# Fitting a beta sheet against a helix of peptide deformylase

A helix that displays nonpolar side chains among charged and polar ones poses a double problem. A binder must cover the greasy surface closely enough to exclude water, while leaving the polar groups either solvated or paired. The site considered here has this mixed character and belongs to peptide deformylase from an unclassified Candidatus Omnitrophota bacterium. All structures and binding outcomes below come from computation, and none from measurement.

Target sequence: MTELKILTFPTVILRKKASIVEGVSEEIRCLIADMAAVMYLNKGVGLAATQVGILKKVAVIDVGDGLVKLINPVIVKKEGLEIEEEGCLSVPDVHVKVKRAKRVTVSFLSDDWATQEVTAGGLFARAIQHELDHLSGRLILDYLNPLRKALLYLDVANMRYSSKGSKFSS

Starting sequence of the 71-residue minibinder: QPDREIYFALSTPEETLVIVRQGRYLYAVMIDAETNQFVVGRYPVDADPAEIRRIMRARLRAQIEAARRQQ

Here is the predicted structure of the unmutated complex.
């Protein structure tokens, strides 16, 4: 069992950009396996390496058709638009309506360093876009209007102040 | 939930500031639009939003600068 821990908002690492993976190694294969295990344990459909504190362009996705391992993924084409609710293991108890492309073509490397290009629709297309956002330091919170976003951030902070509220008697 | 009302809200291309009144305090959050970093603060209910903005902007800028040095 892996020791990887899913990081949650507002952890700063979630806002950092991941770096290109320069070659397939046993370290990268182990990372992918550990990420998949953590994803399945938490009943997720996808996970990006930045969510477990690793700043490398690696993601794993399984929308019910088997595990897809993505190294250095890049969306090369987007088609259509669809709005659906998304959750995120790194933003627990929050659901956001997110506008995404209906179909995407993604270029990536498999863990045997083979070039892949896939055109995806439905939940798979949405998951790809969601995980690539993580690799660029973006969260589903970024799709909220500014007021809703600020109120959500304040609610997180208020939990801290509310737990200490009785200590501020004059 | 708790009695809470928006006391002040301002959103610009550079930052968003929201201040709510809850009980005997004002609770404020400022979010930097570029970095998504944020600061929070608690103030007396009679605090001036312009003063809160100046204080929180200075704190946020210092936080962003410190984070960049650790990169």
């Amino acid at each position: 069992m892996t020791e990887l821990k899913i990081l949650t908002f507002p952890t700063v690492i979630l806002r950092k950009k991941a770096s290109i993976v320069e070659g397939v190694s046993e370290e990268i294969r182990c990372l992918i396996a550990d990420m998949a295990a953590v994803m399945y344990l938490n009943k997720g459909v996808g996970l990006a390496a930045t969510q477990v504190g690793i700043l490398k362009k690696v993601a794993v996705i399984d929308v019910g058709d088997g595990l897809v391992k993505l190294i250095n993924p890049v969306i090369v084409k987007k088609e259509g638009l669809e709005i659906e609710e998304e959750g995120c293991l790194s933003v627990p108890d929050v659901h956001v309506k997110v506008k995404r492309a209906k179909r995407v073509t993604v270029s990536f490397l498999s863990d045997d360093w083979a070039t892949q290009e896939v055109t995806a629709g439905g939940l798979f297309a949405r998951a790809i876009q969601h995980e690539l956002d993580h690799l660029s330091g973006r969260l589903i919170l970024d799709y909220l209007n500014p007021l809703r976003k600020a109120l959500l951030y304040l609610d997180v902070a208020n939990m801290r102040y509310s737990s200490k509220g009785s200590k501020f008697s004059s | 939930q708790p009695d809470r009302e928006i006391y002040f809200a301002l959103s610009t291309p550079e930052e968003t500031l929201v201040i709510v009144r809850q009980g005997r305090y004002l609770y404020a959050v400022m979010i930097d639009a570029e970095t998504n970093q944020f600061v929070v603060g608690r103030y007396p209910v009679d605090a001036d939003p312009a003063e809160i903005r100046r204080i929180m902007r200075a704190r946020l800028r210092a936080q962003i600068e410190a984070a960049r040095r650790q990169q």

In the starting model, the binder lays its sheet across the target's helical stretch from Pro146 to Tyr161. Binder strands 2 and 3 meet mainly nonpolar side chains, strand 4 also reaches target Arg15 and Pro10, and binder Arg4 forms a salt bridge with target Asp155. A script chooses the mutations. Each mutant is built on and compared with the template, meaning the best design so far, which is initially the starting sequence.

## Strands 2 and 3 along the target helix

Here is the takeaway for Ala28 to Gly: predicted binding holds steady. Binder position 28, on strand 3, only grazes target Leu154 with either residue. Its neighbours at 27 and 29 face the target, and side chains alternate along a strand, so the deleted methyl group probably points away from the interface. The template is unchanged.

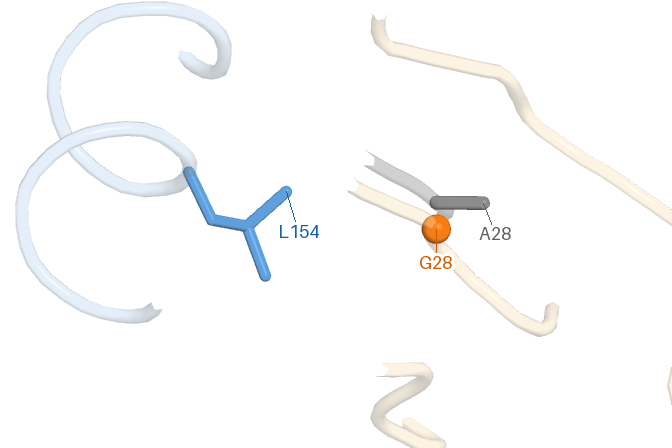
Ala28 to Gly beside target Leu154, with the old side chain in gray, the new one in orange and target residues in blue. In every panel, a dashed line is a polar contact in that particular model; some don't hold up in repeat predictions, and the text doesn't count them.

Following Ile6 to Leu, Gln22 to Met, Val29 to Gly and Ile31 to Pro, predicted binding is sharply reduced. The mutant has no reliably modelled position on the target. In the template, binder Ile6 and Gln22 make only glancing contacts, whereas Val29 rests on target Ala150 and Leu154, and Ile31 on target Lys149, Ala150 and Tyr153. Glycine removes a packing side chain, and proline removes a backbone hydrogen-bond donor. Damage to strand 3 is thus a plausible cause, although the mutations are not separated. None is kept.

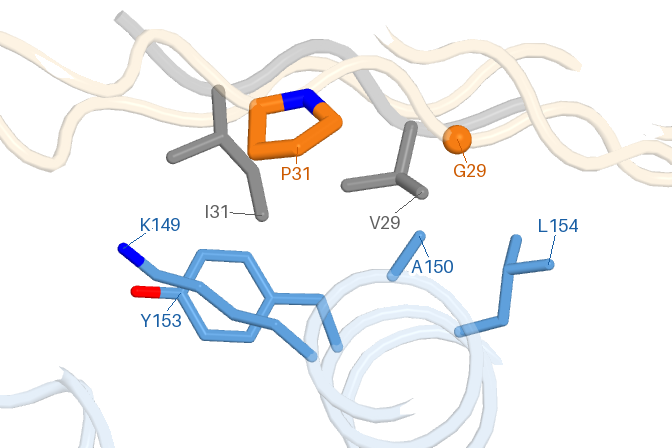
Ile31 to Pro and Val29 to Gly, with target Lys149, Ala150, Tyr153 and Leu154.

For predicted binding to the target, Thr16 to Tyr is detrimental. Both side chains at this strand 2 position lie against target Pro146, and in the mutant binder Val18 also reaches target Leu147. The contacts therefore do not explain the decline, though they show that the larger ring finds no new partner. Thr16 stays.

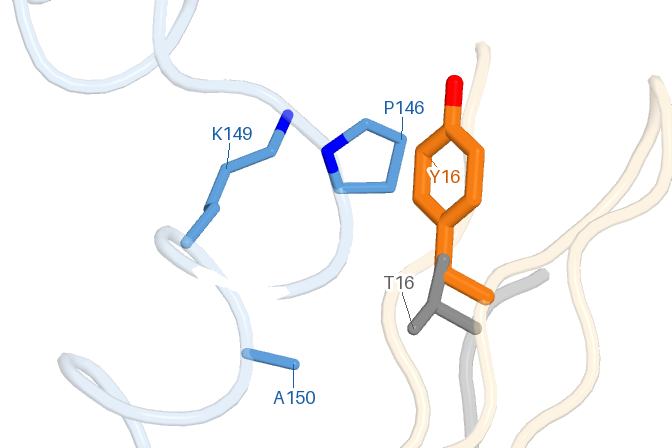
Thr16 to Tyr near target Pro146, Lys149 and Ala150.

The Val20 to Ser mutant is assessed next, and its predicted binding is weaker than the template's. On strand 2, serine still meets target Leu154, but offers a hydroxyl where valine offered a branched hydrocarbon, probably a poorer match for leucine. Elsewhere, binder Arg4, Ile6 and Val29 gain contacts with target Leu154, Leu151 and Tyr153, respectively, while binder Asn36 stops packing against target Arg15. The gains evidently do not compensate, and Val20 is retained.

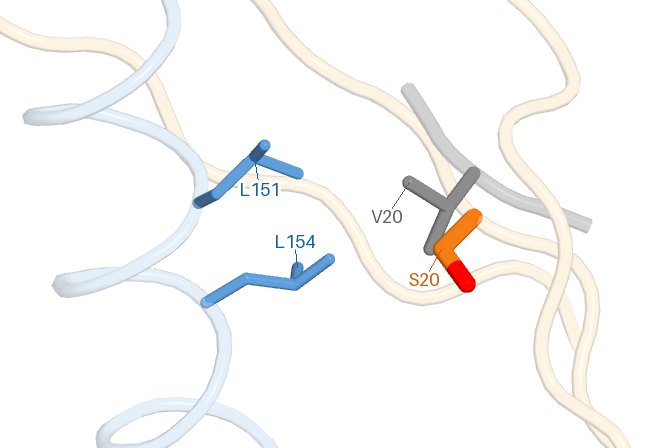
Val20 to Ser beside target Leu151 and Leu154.

## Strand 4 and its neighbours

Once Gln22 to Glu, Ile31 to Leu, Asn36 to Gly and Glu51 to Ser are made, the binder is expected to grip the target far more loosely than the template does. The model settles on no dependable binding arrangement. In the template, binder Gln22 only brushes target Asn158, and Glu51, in helix 1, has no consistent partner on the target. Asn36, on strand 4, lies against target Arg15 and hydrogen-bonds to target Lys149, and glycine has no side chain for either role. Leucine also changes the shape presented at position 31. Either change could matter, but blame cannot be assigned, and the set is discarded.

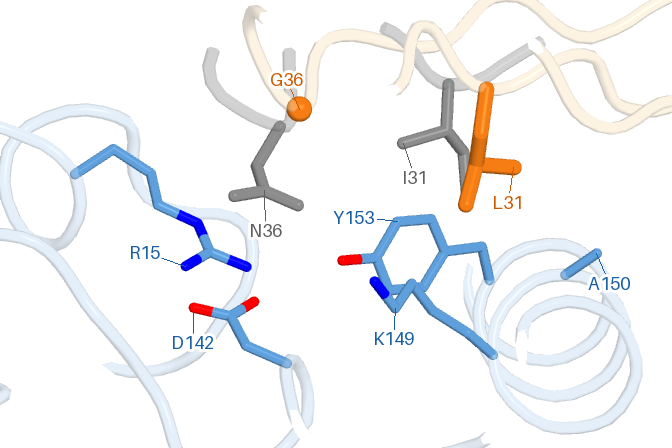
Ile31 to Leu and Asn36 to Gly, with target Arg15, Asp142, Lys149, Ala150 and Tyr153.

The takeaway for Thr16 to Met, Val20 to Leu, Asn36 to Trp and Arg42 to Val is that predicted binding deteriorates. The binder shifts on the target. Met16 meets target Lys149 instead of Pro146, and Leu20 leaves target Leu154 for Leu147, Ala150 and Leu151. Trp36 lies against target Arg15 and Asp142 without the hydrogen bond to Lys149. Val42 only skims target Met159 and Phe168, whereas arginine packed against Tyr161 and Phe168.

Binder Val29 and Val40 pick up target Tyr153 and Leu154, respectively, but the Arg4 salt bridge disappears, as do the contacts of binder Ile31 with target Ala150 and binder Phe38 with target Phe9. The added nonpolar bulk appears to rearrange the interface without improving its fit. The template stands.

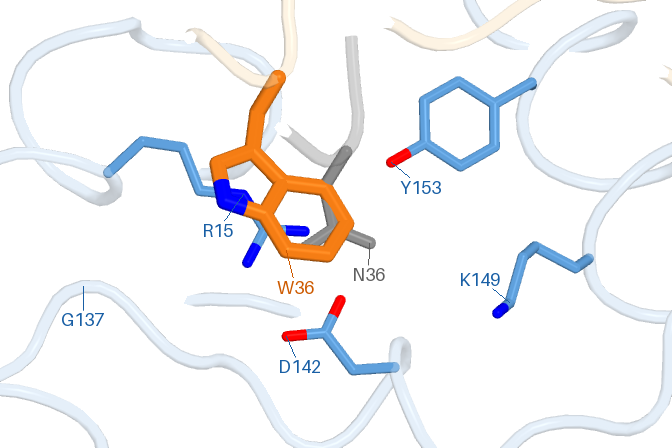
Asn36 to Trp among target Arg15, Gly137, Asp142, Lys149 and Tyr153.

Following Asn36 to Trp on its own, predicted binding is reduced. No trustworthy bound structure emerges, so the explanation rests on chemistry. Asparagine has an oxygen that can accept a hydrogen bond from target Lys149. Tryptophan lacks a comparable acceptor and may be too bulky for the space near target Arg15. It is not adopted.

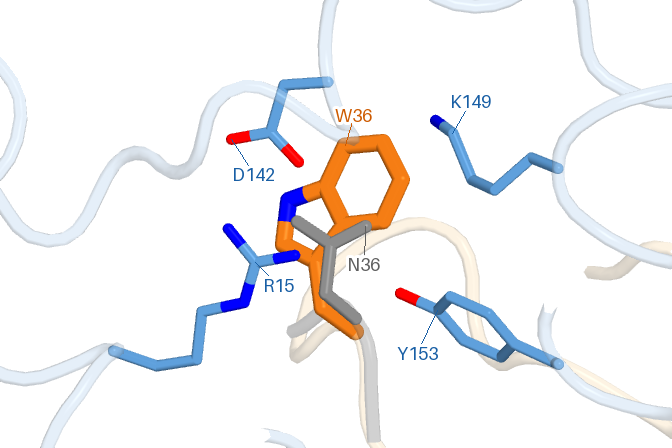
Asn36 to Trp, with target Arg15, Asp142, Lys149 and Tyr153.

For predicted binding, the combination of Tyr27 to Leu, Thr35 to Ser, Asn36 to His and Val40 to Tyr is beneficial. On strand 4, binder Tyr40 keeps valine's contact with target Ala157, extends to Asn158 and Tyr161, and hydrogen-bonds to Asn158. On strand 3, Leu27 settles against target Leu154, giving up the contact that Tyr27 made with target Tyr161. His36 preserves both the packing against target Arg15 and the hydrogen bond to Lys149, while Ser35, in a loop, loses threonine's faint contact with Arg15. Binder Arg4 and Val18 also reach target Leu151.

Tyrosine seems well suited to position 40, since its ring can cover nonpolar surface while its hydroxyl can pair with an amide. No mutant isolates it, however, so the credit belongs to the group. All four mutations enter the new template.

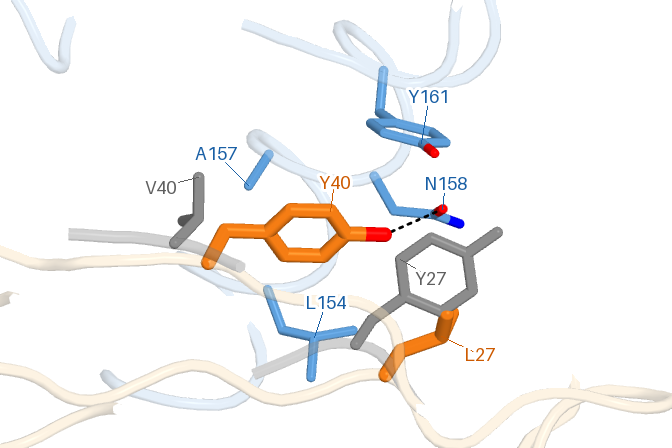
Val40 to Tyr and Tyr27 to Leu, with target Leu154, Ala157, Asn158 and Tyr161.

## Strand 3 opposite Ala150 and Leu154

For the Leu27 to Val mutant, predicted binding is on par with the template's. Valine still rests on target Leu154, suggesting that either aliphatic side chain serves here. Binder Gln22 gains a hydrogen bond to target Asn158, and binder Arg4 loses its contact with target Leu151. With no clear net gain, Leu27 remains.

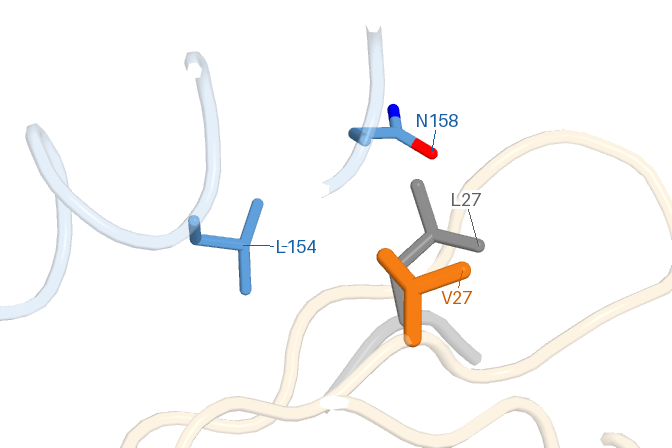
Leu27 to Val beside target Leu154 and Asn158.

Once Ala28 to Ser is made, the binder is expected to hold the target about as tightly as the template does. Serine, like alanine and glycine, makes only marginal contact with target Leu154. This fits a position that contributes little to the interface, and alanine is kept.

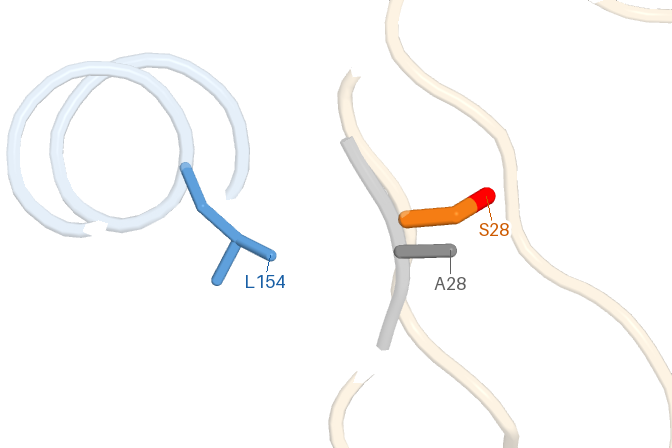
Ala28 to Ser near target Leu154.

The takeaway for Val29 to Ile is that predicted binding improves. Isoleucine keeps the contacts with target Ala150 and Leu154 and adds Tyr153, although binder Arg4 and Val18 lose touch with target Leu151. It retains the beta branching that suits a strand, and its extra carbon probably fills space above the small alanine. Valine also reached Tyr153 in some poorer mutants, so closeness of fit may matter more than that contact alone. Ile29 joins the template.

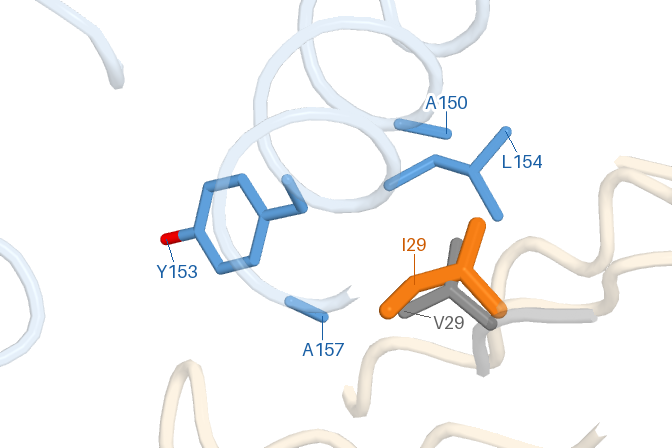
Val29 to Ile among target Ala150, Tyr153, Leu154 and Ala157.

Following Ala28 to Ser, now in the Ile29 template, predicted binding is essentially unaltered. Either residue again just brushes target Leu154, so enlarging the neighbouring side chain seems to give position 28 no new role. The mutation is not carried forward.

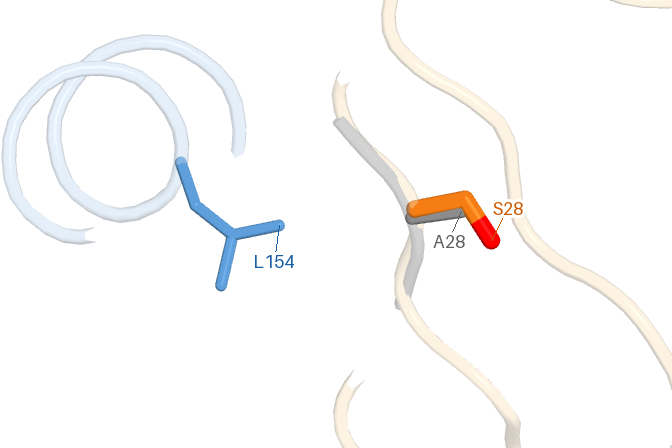
Ala28 to Ser in the Ile29 template, with target Leu154.

## Around Tyr153 and Leu147

For predicted binding, Ile31 to Trp is strongly detrimental. Tryptophan retains the contacts with target Lys149, Ala150 and Tyr153 and adds Pro146. However, binder His36 loses its hydrogen bond to target Lys149, and binder Tyr40 loses both its hydrogen bond and its packing with target Asn158. The large ring may act as a wedge that unseats neighbouring strand 4, so that a local gain in contact costs more elsewhere. Ile31 stays.

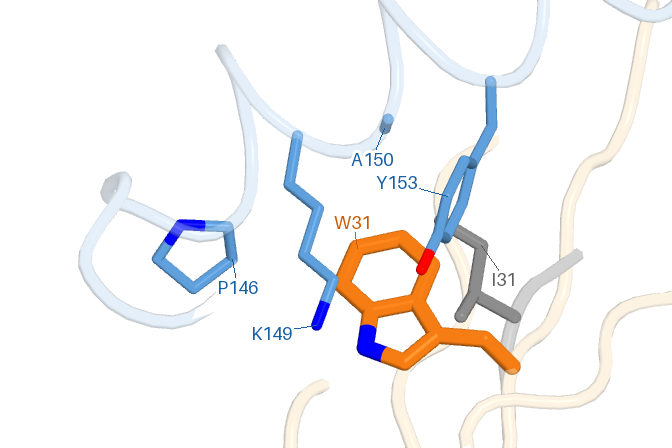
Ile31 to Trp against target Pro146, Lys149, Ala150 and Tyr153.

In the case of Phe38 to Ile, predicted binding is much weaker than the template's. On strand 4, phenylalanine spans target Pro10 and Tyr153, whereas isoleucine keeps Tyr153 but trades Pro10 for target Phe9. The hydrogen bonds from binder His36 and Tyr40 both vanish. Binder Val18 moves from target Leu147 to Leu151, binder Ser11 meets Leu147, and binder Gln22 hydrogen-bonds to target Asn158, all without rescuing the mutant. A flat ring probably fits against proline and tyrosine in a way that a branched chain cannot, so hydrophobicity alone seems insufficient. Phe38 is retained.

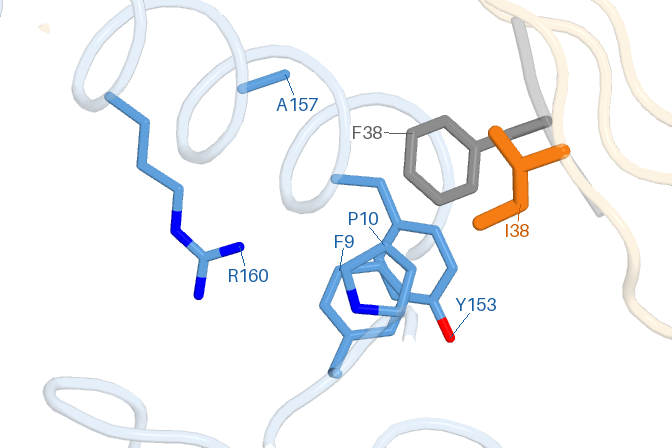
Phe38 to Ile, with target Phe9, Pro10, Tyr153, Ala157 and Arg160.

Once Arg4 to Val, Ala9 to Arg, Leu27 to Met and Ile31 to Ala are made, the binder is expected to grip far more loosely than the template does. The modelled placement is too uncertain to interpret. Valine cannot form Arg4's salt bridge with target Asp155, and alanine removes most of the side chain that covered target Lys149, Ala150 and Tyr153. In this template, binder Ala9 has no persistent target contact, and Leu27 only skims target Leu154 and Asn158. The changes at 4 and 31 are the more obvious suspects, but neither is tested alone. The set is dropped.

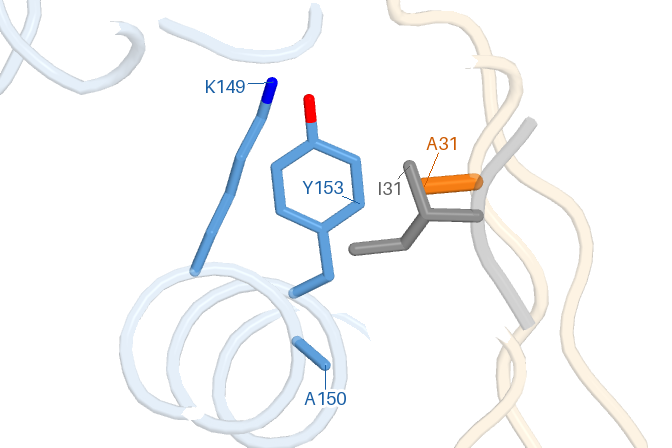
Ile31 to Ala opposite target Lys149, Ala150 and Tyr153.

The takeaway for Ala9 to Gly is that predicted binding improves. Binder position 9, on strand 1, goes from having no consistent target contact to lightly touching target Leu147, and binder Val18 regains target Leu151. Removing the methyl group may let the sheet settle slightly differently, though such modest contact changes do not establish a cause. Gly9 is carried forward.

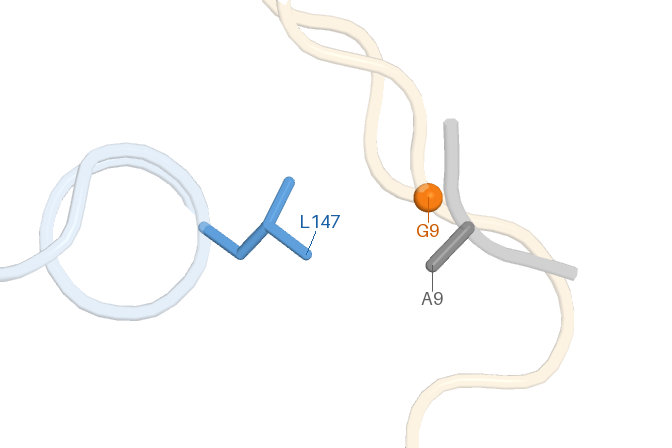
Ala9 to Gly near target Leu147.

## The resulting interface

The best design overall carries Ala9 to Gly, Tyr27 to Leu, Val29 to Ile, Thr35 to Ser, Asn36 to His and Val40 to Tyr. Its predicted binding is far better than that of the starting design, and its interface is modelled with confidence.

Final sequence: QPDREIYFGLSTPEETLVIVRQGRYLLAIMIDAESHQFVYGRYPVDADPAEIRRIMRARLRAQIEAARRQQ

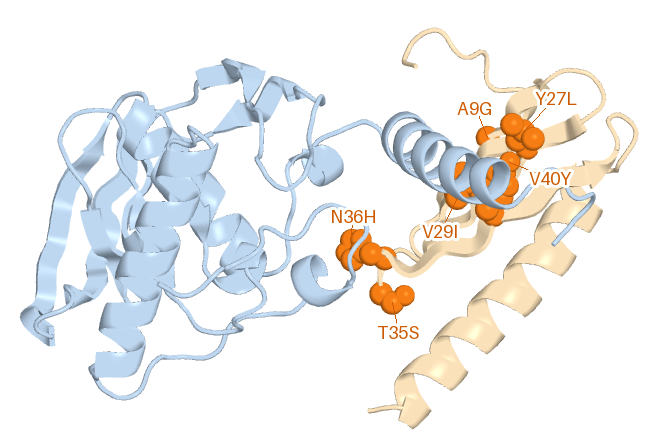
The final complex, with the target in pale blue, the binder in pale orange and side chains that differ from the start as orange spheres.

The predictions favor a closely fitted aliphatic surface against the target's helical face. Binder Ile29 and Ile31 cover target Ala150 and Tyr153, while Val20, Leu27 and Ile29 gather around target Leu154. Binder Ile6 and Val18 meet target Leu147 and Leu151, and Thr16 sits on target Pro146. Isoleucine is preferred to valine at binder position 29, whereas 27 accepts leucine or valine. Position 28 tolerates the small residues tried, and glycine is preferred to alanine at 9.

On strand 4, the models favor an aromatic ring at 38, against target Pro10 and Tyr153, and a compact polar residue at 36, beside target Arg15. The hydrogen bond from His36 to target Lys149 is absent from the final model, so it may be dispensable. At the other end of the site, binder Tyr40 covers target Ala157, and both Tyr40 and Arg42 pack against target Tyr161 and hydrogen-bond to Asn158. Binder Arg4 keeps its salt bridge with target Asp155. The individual contributions of Tyr40, Arg42 and Arg4 remain untested.

The predictions disfavor tryptophan at binder positions 31 and 36, tyrosine at 16, serine at 20 and isoleucine at 38. Combinations that strip side chains from 29 or 31 also fare badly. Overall, they favor side chains that fill the available space without displacing their neighbours, with polar groups placed where the target offers a partner.